The target is eukaryotic translation elongation factor 1 epsilon-1 from Schistocerca.

Target sequence: MVLCDENRLRQLCRSLGVETRNLKSDAGGNVTISASDLSNGRLPDELVTGFGTIALSLAKKADNSLLGKTAEEEACVRQWVEYAVCYINLLDSPGVQQRVLKELNSFLADKTFFVSYHQTLVDKMYYHLLYDVMSSLTFQEKEQYVHLSRWYNHLQQDTKLRQNNKLIMFSRRLLYV

Starting minibinder sequence: GLAELARRLIAELERLGFPFLADFGQRRLDAYLDADDPEEKAERRRILTAFYRVMSAIAKRRRARREAARS

The two are predicted to dock like this:
Amino acid sequence: MVLCDENRLRQLCRSLGVETRNLKSDAGGNVTISASDLSNGRLPDELVTGFGTIALSLAKKADNSLLGKTAEEEACVRQWVEYAVCYINLLDSPGVQQRVLKELNSFLADKTFFVSYHQTLVDKMYYHLLYDVMSSLTFQEKEQYVHLSRWYNHLQQDTKLRQNNKLIMFSRRLLYV
Amino acid sequence: GLAELARRLIAELERLGFPFLADFGQRRLDAYLDADDPEEKAERRRILTAFYRVMSAIAKRRRARREAARS
């Protein structure tokens, strides 16, 4: 199963408030969209291919600040988009999952968001990419990845981002308070 | 230089248990070293520099936590 797919891009579109009806998957499973959809008809109707390229373009269409406000932030956004395509995409492998969750948890130890003091494309994209994995974790595993869990729990309170997804539970203490 | 600093950081990330970040750094280092076109090499240098700045801070914090946990 490949997590960086058409469905995740459609979820991202809903969160971004960007409507596009022409997202498709080719015969190899690669996501495509017409350049004209990304540019509201200003560009020729040619195909843009690739989850990362399309995600970056959708963020630019929605709100360019989601790509970062400085050159350094922009490089970091692109870095984490590529990390997702390379490693998050393979989260259905248990060995990959443990390593990714460990790396993300360590990275987030002193951060509210991945790149900036506000949400960027990285936070929004990773919210959707990680939903199934975070939903499947036990409370013990969520405690093991305490920084990742804090970050995810914080993001899911944003109803525009969460859309139709159910809240993932991170604490049992509601029953004892 | 930048290449030597990157090599040391990549090794540190591996040692600290961040193998995918280390692999990602190696890919950026290789792309920089392999670029012959001056404009492409400058772009690859900017990418590698951004990686170095972000990940060196992460490696530094991770080392500090490991040292604190041993005390």
């Amino acid at each position: 199963m490949v997590l960086c797919d058409e469905n995740r891009l459609r979820q991202l579109c809903r969160s971004l408030g960007v409507e596009t009806r022409n997202l498709k998957s080719d015969a190899g499973g690669n996501v495509t969209i017409s350049a004209s959809d990304l540019s509201n008809g200003r560009l020729p109707d040619e195909l843009v291919t690739g989850f990362g390229t399309i995600a970056l373009s959708l963020a630019k269409k929605a709100d360019n600040s989601l790509l970062g406000k400085t050159a350094e932030e922009e490089a970091c956004v692109r870095q984490w988009v590529e990390y997702a395509v390379c490693y998050i995409n393979l989260l259905d492998s248990p060995g990959v999952q443990q390593r990714v969750l460990k790396e993300l948890n360590s990275f987030l130890a002193d951060k509210t968001f991945f790149v900036s003091y506000h949400q960027t494309l990285v936070d929004k994209m990773y919210y959707h990419l990680l939903y199934d994995v975070m939903s499947s974790l036990t409370f013990q595993e969520k405690e093991q990845y305490v920084h990742l869990s804090r970050w995810y729990n914080h993001l899911q309170q944003d109803t525009k981002l969460r859309q139709n997804n159910k809240l993932i539970m991170f604490s049992r203490r509601l029953l004892y308070v | 230089g930048l290449a030597e600093l990157a090599r040391r950081l990549i090794a540190e990330l591996e040692r600290l248990g961040f193998p995918f970040l280390a692999d990602f750094g190696q890919r950026r280092l290789d792309a920089y070293l392999d670029a012959d076109d001056p404009e492409e090499k400058a772009e690859r240098r900017r990418i590698l520099t951004a990686f170095y700045r972000v990940m060196s801070a992460i490696a530094k914090r991770r080392r500090a936590r490991r040292e604190a946990a041993r005390s």

All structures and binding changes described here are computed predictions, not laboratory observations.

The first round makes the mutation L21K in the binder's second helix, where Leu21 rests against the target's Tyr83 and Glu103 and hydrogen-bonds to Glu103 through its backbone. Predicted affinity decreases sharply. No reliable bound structure emerges, so the new contacts are unknown, but placing a charge in a spot suited to a hydrophobic side chain is probably costly.

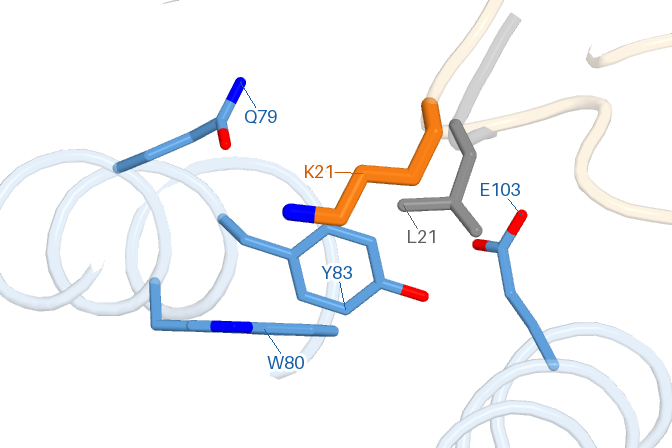
L21K is shown with the old side chain in gray, the new one in orange, and the target's Gln79, Trp80, Tyr83 and Glu103 in blue. Each close-up shows one of several predicted models, with close polar atoms joined by dashes; a bond that most other predictions lack is treated as absent in the text.

Again from the starting design, I58F changes a third-helix isoleucine that touches the target's Phe107. The mutation is predicted to be strongly beneficial and is carried forward. Phe58 lies against both Ser106 and Phe107 of the target. Elsewhere, the binder's Met55 reaches target Phe107, its Phe24 meets target Tyr87, and its Gly17 backbone hydrogen-bonds to target Lys102. The broad ring likely covers this patch more fully and helps the surrounding interface settle.

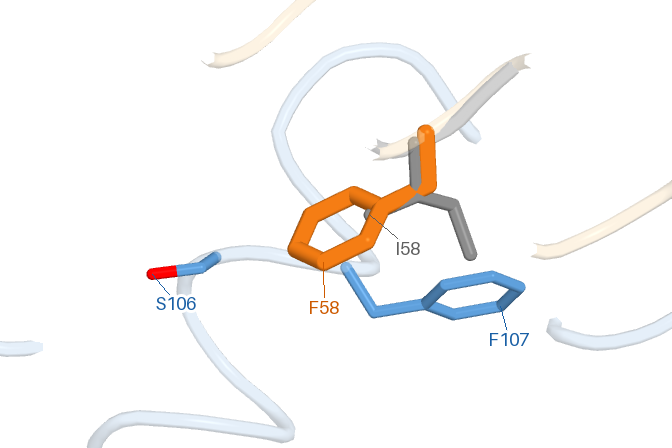
I58F is shown beside the target's Ser106 and Phe107.

Next, F18R replaces a loop phenylalanine that lies against the target's Glu103 and Ser106. Relative to the best design so far, predicted affinity decreases steeply. Arg18 keeps the Glu103 contact and hydrogen-bonds to Ser106, but brings its positive charge near target Lys102, which loses its bond to binder Gly17. Repulsion and the missing ring probably outweigh the new hydrogen bond.

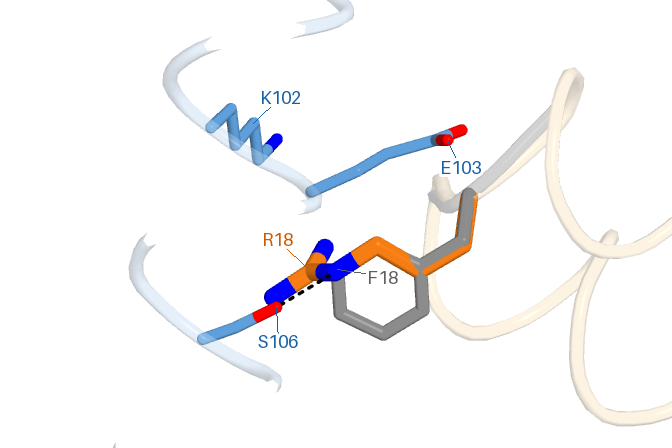
F18R appears with the target's Lys102, Glu103 and Ser106.

F18L exchanges the same ring, with its contacts to target Glu103 and Ser106, for leucine. This is predicted to be deleterious. Leu18 touches Glu103 but not Ser106, which bonds to the binder's Arg62 instead, and binder Gly17 again loses its hydrogen bond. Hydrophobicity alone seems insufficient without the reach of the ring.

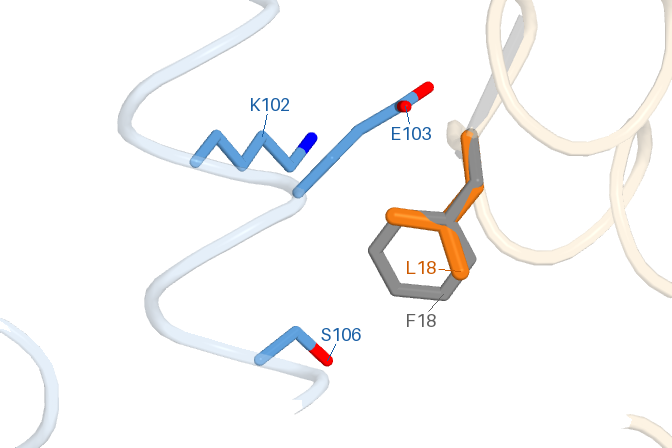
F18L is drawn alongside the target's Lys102, Glu103 and Ser106.

In the second helix, D23K replaces an aspartate that hydrogen-bonds to the target's Tyr87. Predicted affinity decreases. Lys23 only grazes the tyrosine. A carboxylate can accept a hydrogen bond from a tyrosine hydroxyl, whereas a charged lysine cannot, which plausibly explains the loss.

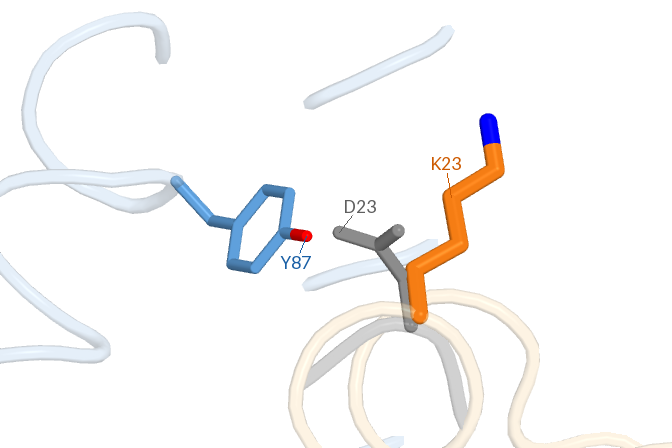
D23K is shown next to the target's Tyr87.

L21P returns to Leu21, which in the best design so far touches the target's Trp80, Tyr83 and Glu103 and makes a backbone hydrogen bond to Glu103. A large decrease in predicted affinity follows. Pro21 still touches Glu103, but the hydrogen bond and aromatic contacts are gone. Proline has no backbone amide hydrogen to donate and can distort a helix, so it likely undermines both of leucine's roles.

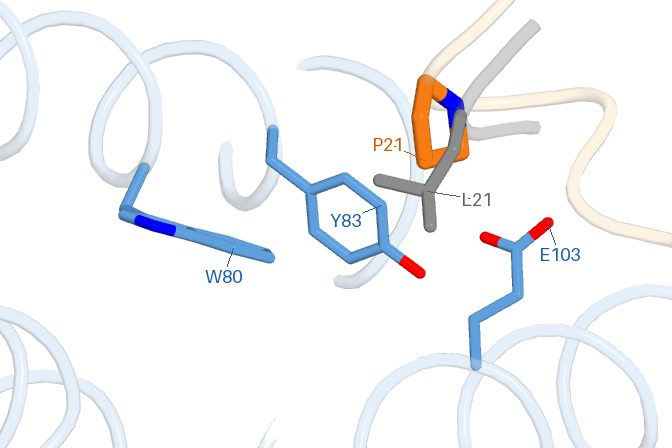
L21P appears among the target's Trp80, Tyr83 and Glu103.

With L21M, methionine takes that leucine's place against target Trp80, Tyr83 and Glu103. The mutation is predicted to be deleterious. Met21 preserves the contact and backbone bond with Glu103, yet loses the aromatic rings. Taken with lysine and proline, this suggests that the site favors leucine's branched shape as well as its hydrophobicity.

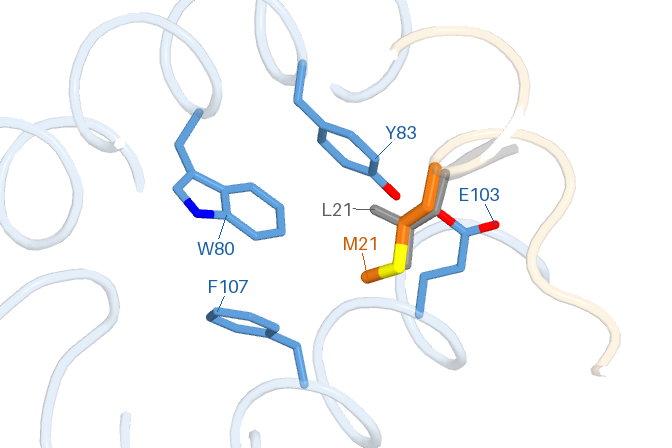
L21M is shown with the target's Trp80, Tyr83, Glu103 and Phe107.

The next round, F58E, puts glutamate where Phe58 covers the target's Ser106 and Phe107. Predicted affinity decreases. Glu58 still touches Phe107 and forms a salt bridge with target Lys111, but sits near the negative charge of target Asp110. The bridge apparently cannot repay that repulsion and the loss of aromatic packing.

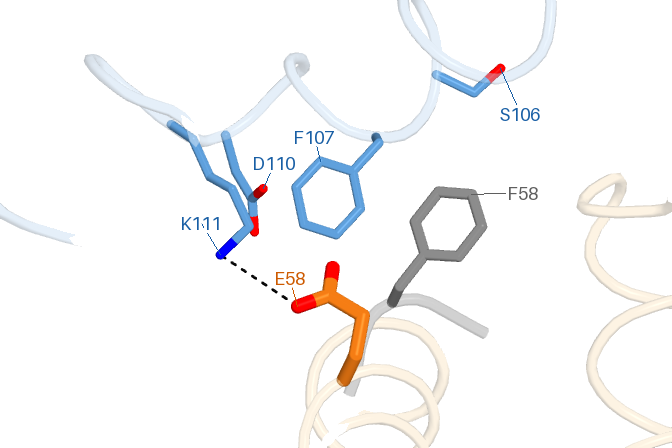
F58E is drawn with the target's Ser106, Phe107, Asp110 and Lys111.

F20W alters a second-helix phenylalanine nestled among the target's Tyr83, Tyr87, Val96, Arg99, Val100 and Glu103, with a backbone hydrogen bond to Glu103. It is predicted to be highly deleterious. Trp20 retains that bond but loses Val96 and Val100, and binder Gly17 lets go of target Lys102. The larger ring system is probably too bulky to seat against the valines.

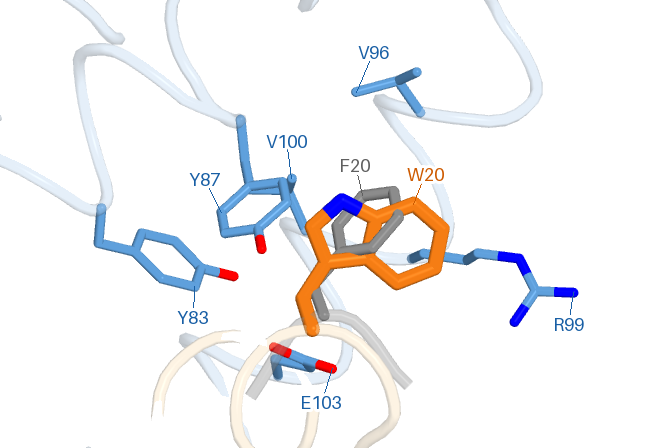
F20W appears amid the target's Tyr83, Tyr87, Val96, Arg99, Val100 and Glu103.

Back in the loop, F18S substitutes serine for the ring resting on target Glu103 and Ser106. Predicted affinity decreases greatly. Ser18 contacts only Glu103, and as with leucine, binder Arg62 gains a hydrogen bond while binder Gly17 loses one. The variants together suggest a need for a broad nonpolar surface, which leucine partly supplies and serine and arginine do not.

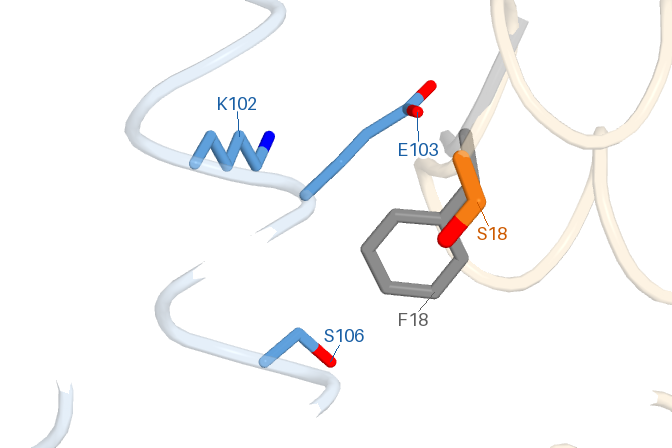
F18S is shown near the target's Lys102, Glu103 and Ser106.

F24L changes a second-helix phenylalanine that touches the target's Gln79, Glu82 and Tyr87. Predicted affinity increases, and the variant with I58F and F24L becomes the best design so far. Leu24 sits against target Glu82 and Tyr83 and makes a backbone hydrogen bond to Tyr87, while binder Pro19 meets target Arg99. A less bulky side chain may let this helix fit more closely.

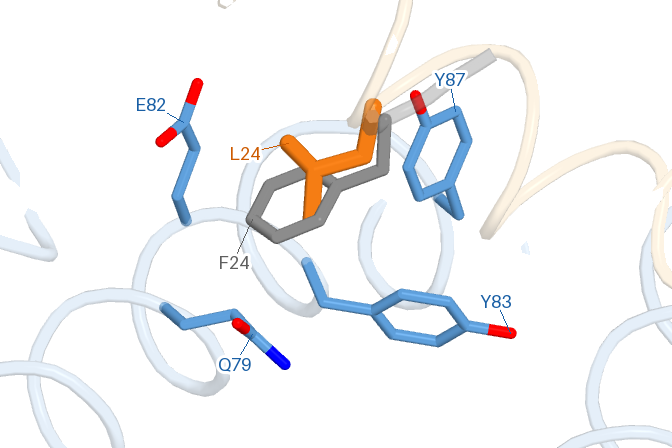
F24L is drawn beside the target's Gln79, Glu82, Tyr83 and Tyr87.

In the third helix, I47E replaces an isoleucine that has no consistent contact with the target. The mutation is predicted to be beneficial and joins I58F and F24L. Glu47 forms a salt bridge with target Arg78 and a backbone hydrogen bond to target Gln79, and binder Met55 now touches target Trp80. The gain likely comes from giving an unused position a charge that complements its neighbor across the interface.

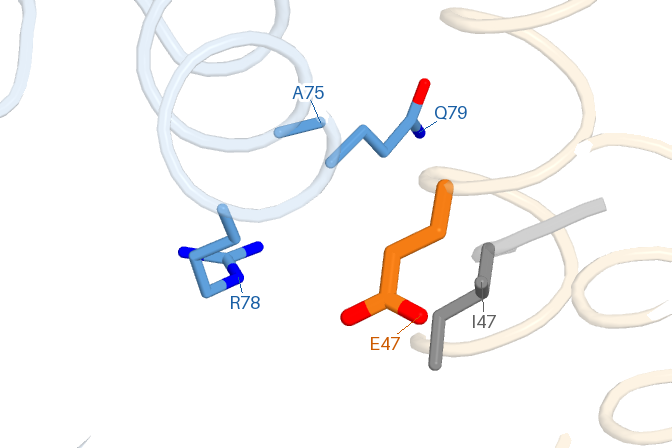
I47E appears with the target's Ala75, Arg78 and Gln79.

On this background, F20I revisits the ring surrounded by target Tyr83, Tyr87, Val96, Arg99, Val100 and Glu103. The result is a decrease in predicted affinity. Ile20 keeps most of these contacts but misses Val96, and target Tyr87 trades its hydrogen bond with binder Leu24 for one with binder Arg27. Isoleucine seems too short to fill the pocket.

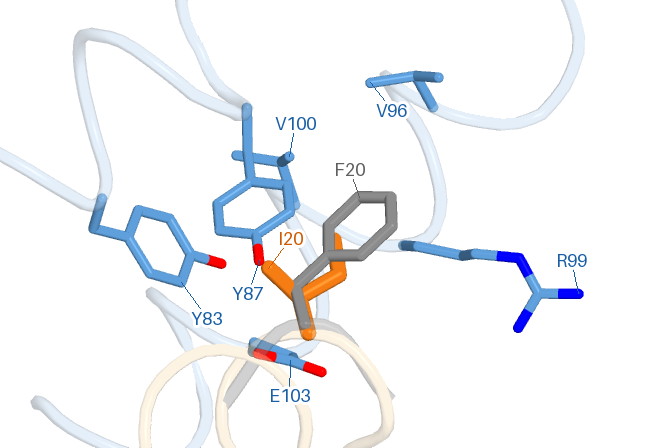
F20I is shown among the target's Tyr83, Tyr87, Val96, Arg99, Val100 and Glu103.

L24Q replaces Leu24, which now touches the target's Gln79, Glu82 and Tyr83 and bonds to Tyr87 through its backbone. The change is predicted to be neutral, so leucine stays. Gln24 hydrogen-bonds to Gln79 and Tyr87 and lies against Glu82, Tyr83 and Tyr87, while binder Arg27 loses contact with target Cys86. The polar bonds may merely offset the cost of taking glutamine out of water, and size appears to matter more here than polarity.

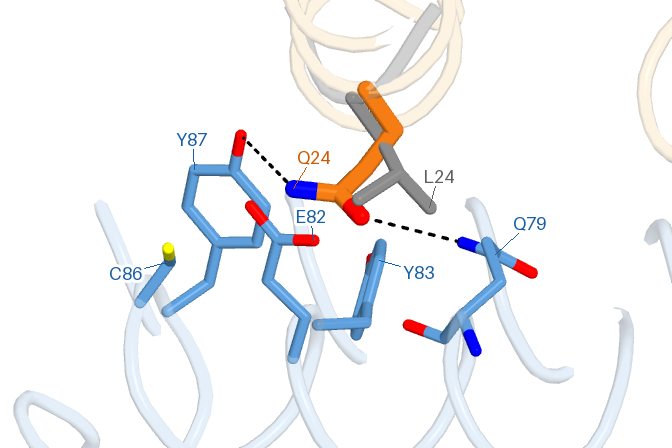
L24Q is drawn with the target's Gln79, Glu82, Tyr83, Cys86 and Tyr87.

G17K adds a side chain to a loop glycine that at this stage only brushes the target's Lys102. Predicted affinity is essentially unchanged, and glycine is retained. Lys17 makes a backbone hydrogen bond to Lys102, and binder Val54 gains contact with target Cys76. The contacts do not explain why these additions bring no benefit.

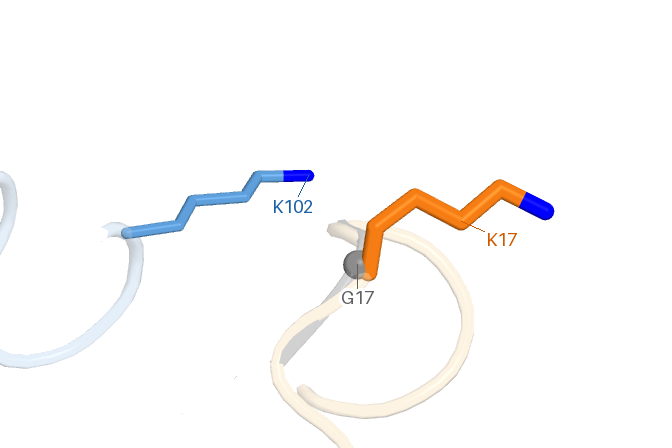
G17K appears next to the target's Lys102.

D23E lengthens the aspartate that touches and hydrogen-bonds to the target's Tyr87. This mutation is predicted to be neutral and is not kept. Glu23 engages the tyrosine in the same ways. Nearby, binder Arg27 exchanges its contact with target Cys86 for a salt bridge to target Glu82, and binder Leu24 loses its backbone bond. Compared with D23K, this suggests that either acid supplies the acceptor that Tyr87 favors.

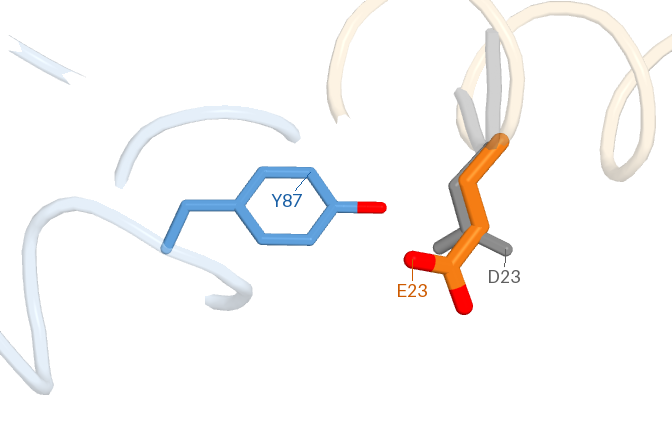
D23E is shown beside the target's Tyr87.

F20Y adds a hydroxyl to the ring held among target Tyr83, Tyr87, Val96, Arg99, Val100 and Glu103. Predicted affinity stays about level, and phenylalanine remains. Tyr20 preserves all those contacts and the backbone bond to Glu103, while binder Arg27 gains a salt bridge with target Glu82. A six-membered aromatic ring apparently fits this pocket better than either tryptophan or isoleucine does.

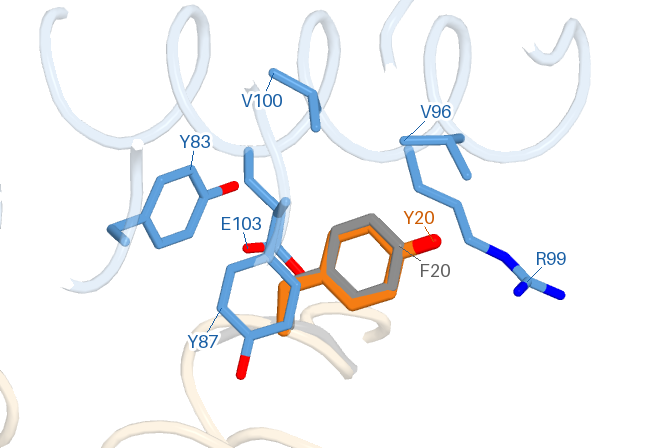
F20Y is drawn amid the target's Tyr83, Tyr87, Val96, Arg99, Val100 and Glu103.

The best design overall carries F24L, I47E and I58F. Its predicted affinity is far higher than that of the start, and its interface is modelled with confidence.

Final sequence: GLAELARRLIAELERLGFPFLADLGQRRLDAYLDADDPEEKAERRRELTAFYRVMSAFAKRRRARREAARS

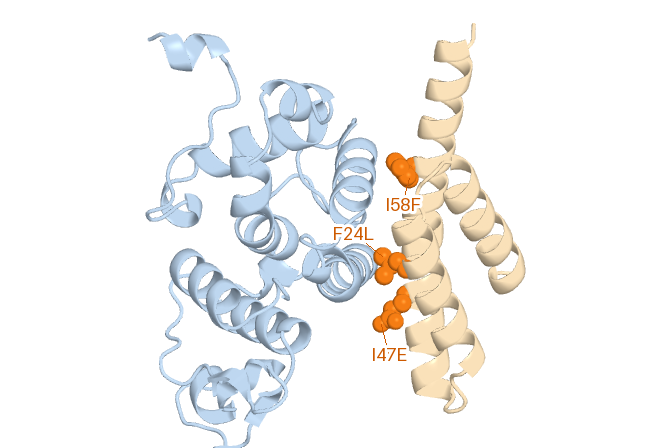
The whole final complex is shown with the target in pale blue, the binder in pale orange, and the side chains changed by F24L, I47E and I58F as orange spheres.

Against this target, the predictions favor a closely fitted hydrophobic cluster at binder positions 18, 20 and 21. Position 18 does best with phenylalanine over target Glu103 and Ser106. Position 20 takes phenylalanine or tyrosine, reaching target Val96 and Val100, and position 21 prefers leucine against target Trp80 and Tyr83. The backbones at 20 and 21 should stay free to hydrogen-bond to target Glu103. On the third helix, phenylalanine at 58 provides another anchor on target Ser106 and Phe107.

Around these anchors, the predictions favor a medium-sized leucine or glutamine at binder position 24, an acid at 23 for target Tyr87, and glutamate at 47 for target Arg78. Modelled salt bridges also join binder Arg28, Glu43, Arg53 and Arg61 to target Glu82, Arg78, Glu72 and Asp110, respectively, though no round tests their worth.

The predictions disfavor smaller side chains at binder positions 18 and 20, excess bulk at 20 and 24, proline or methionine at 21, and lysine at 23. They also argue against trading the hydrophobic anchors at 18, 21 and 58 for charged residues, even when the exchange offers a new hydrogen bond or salt bridge.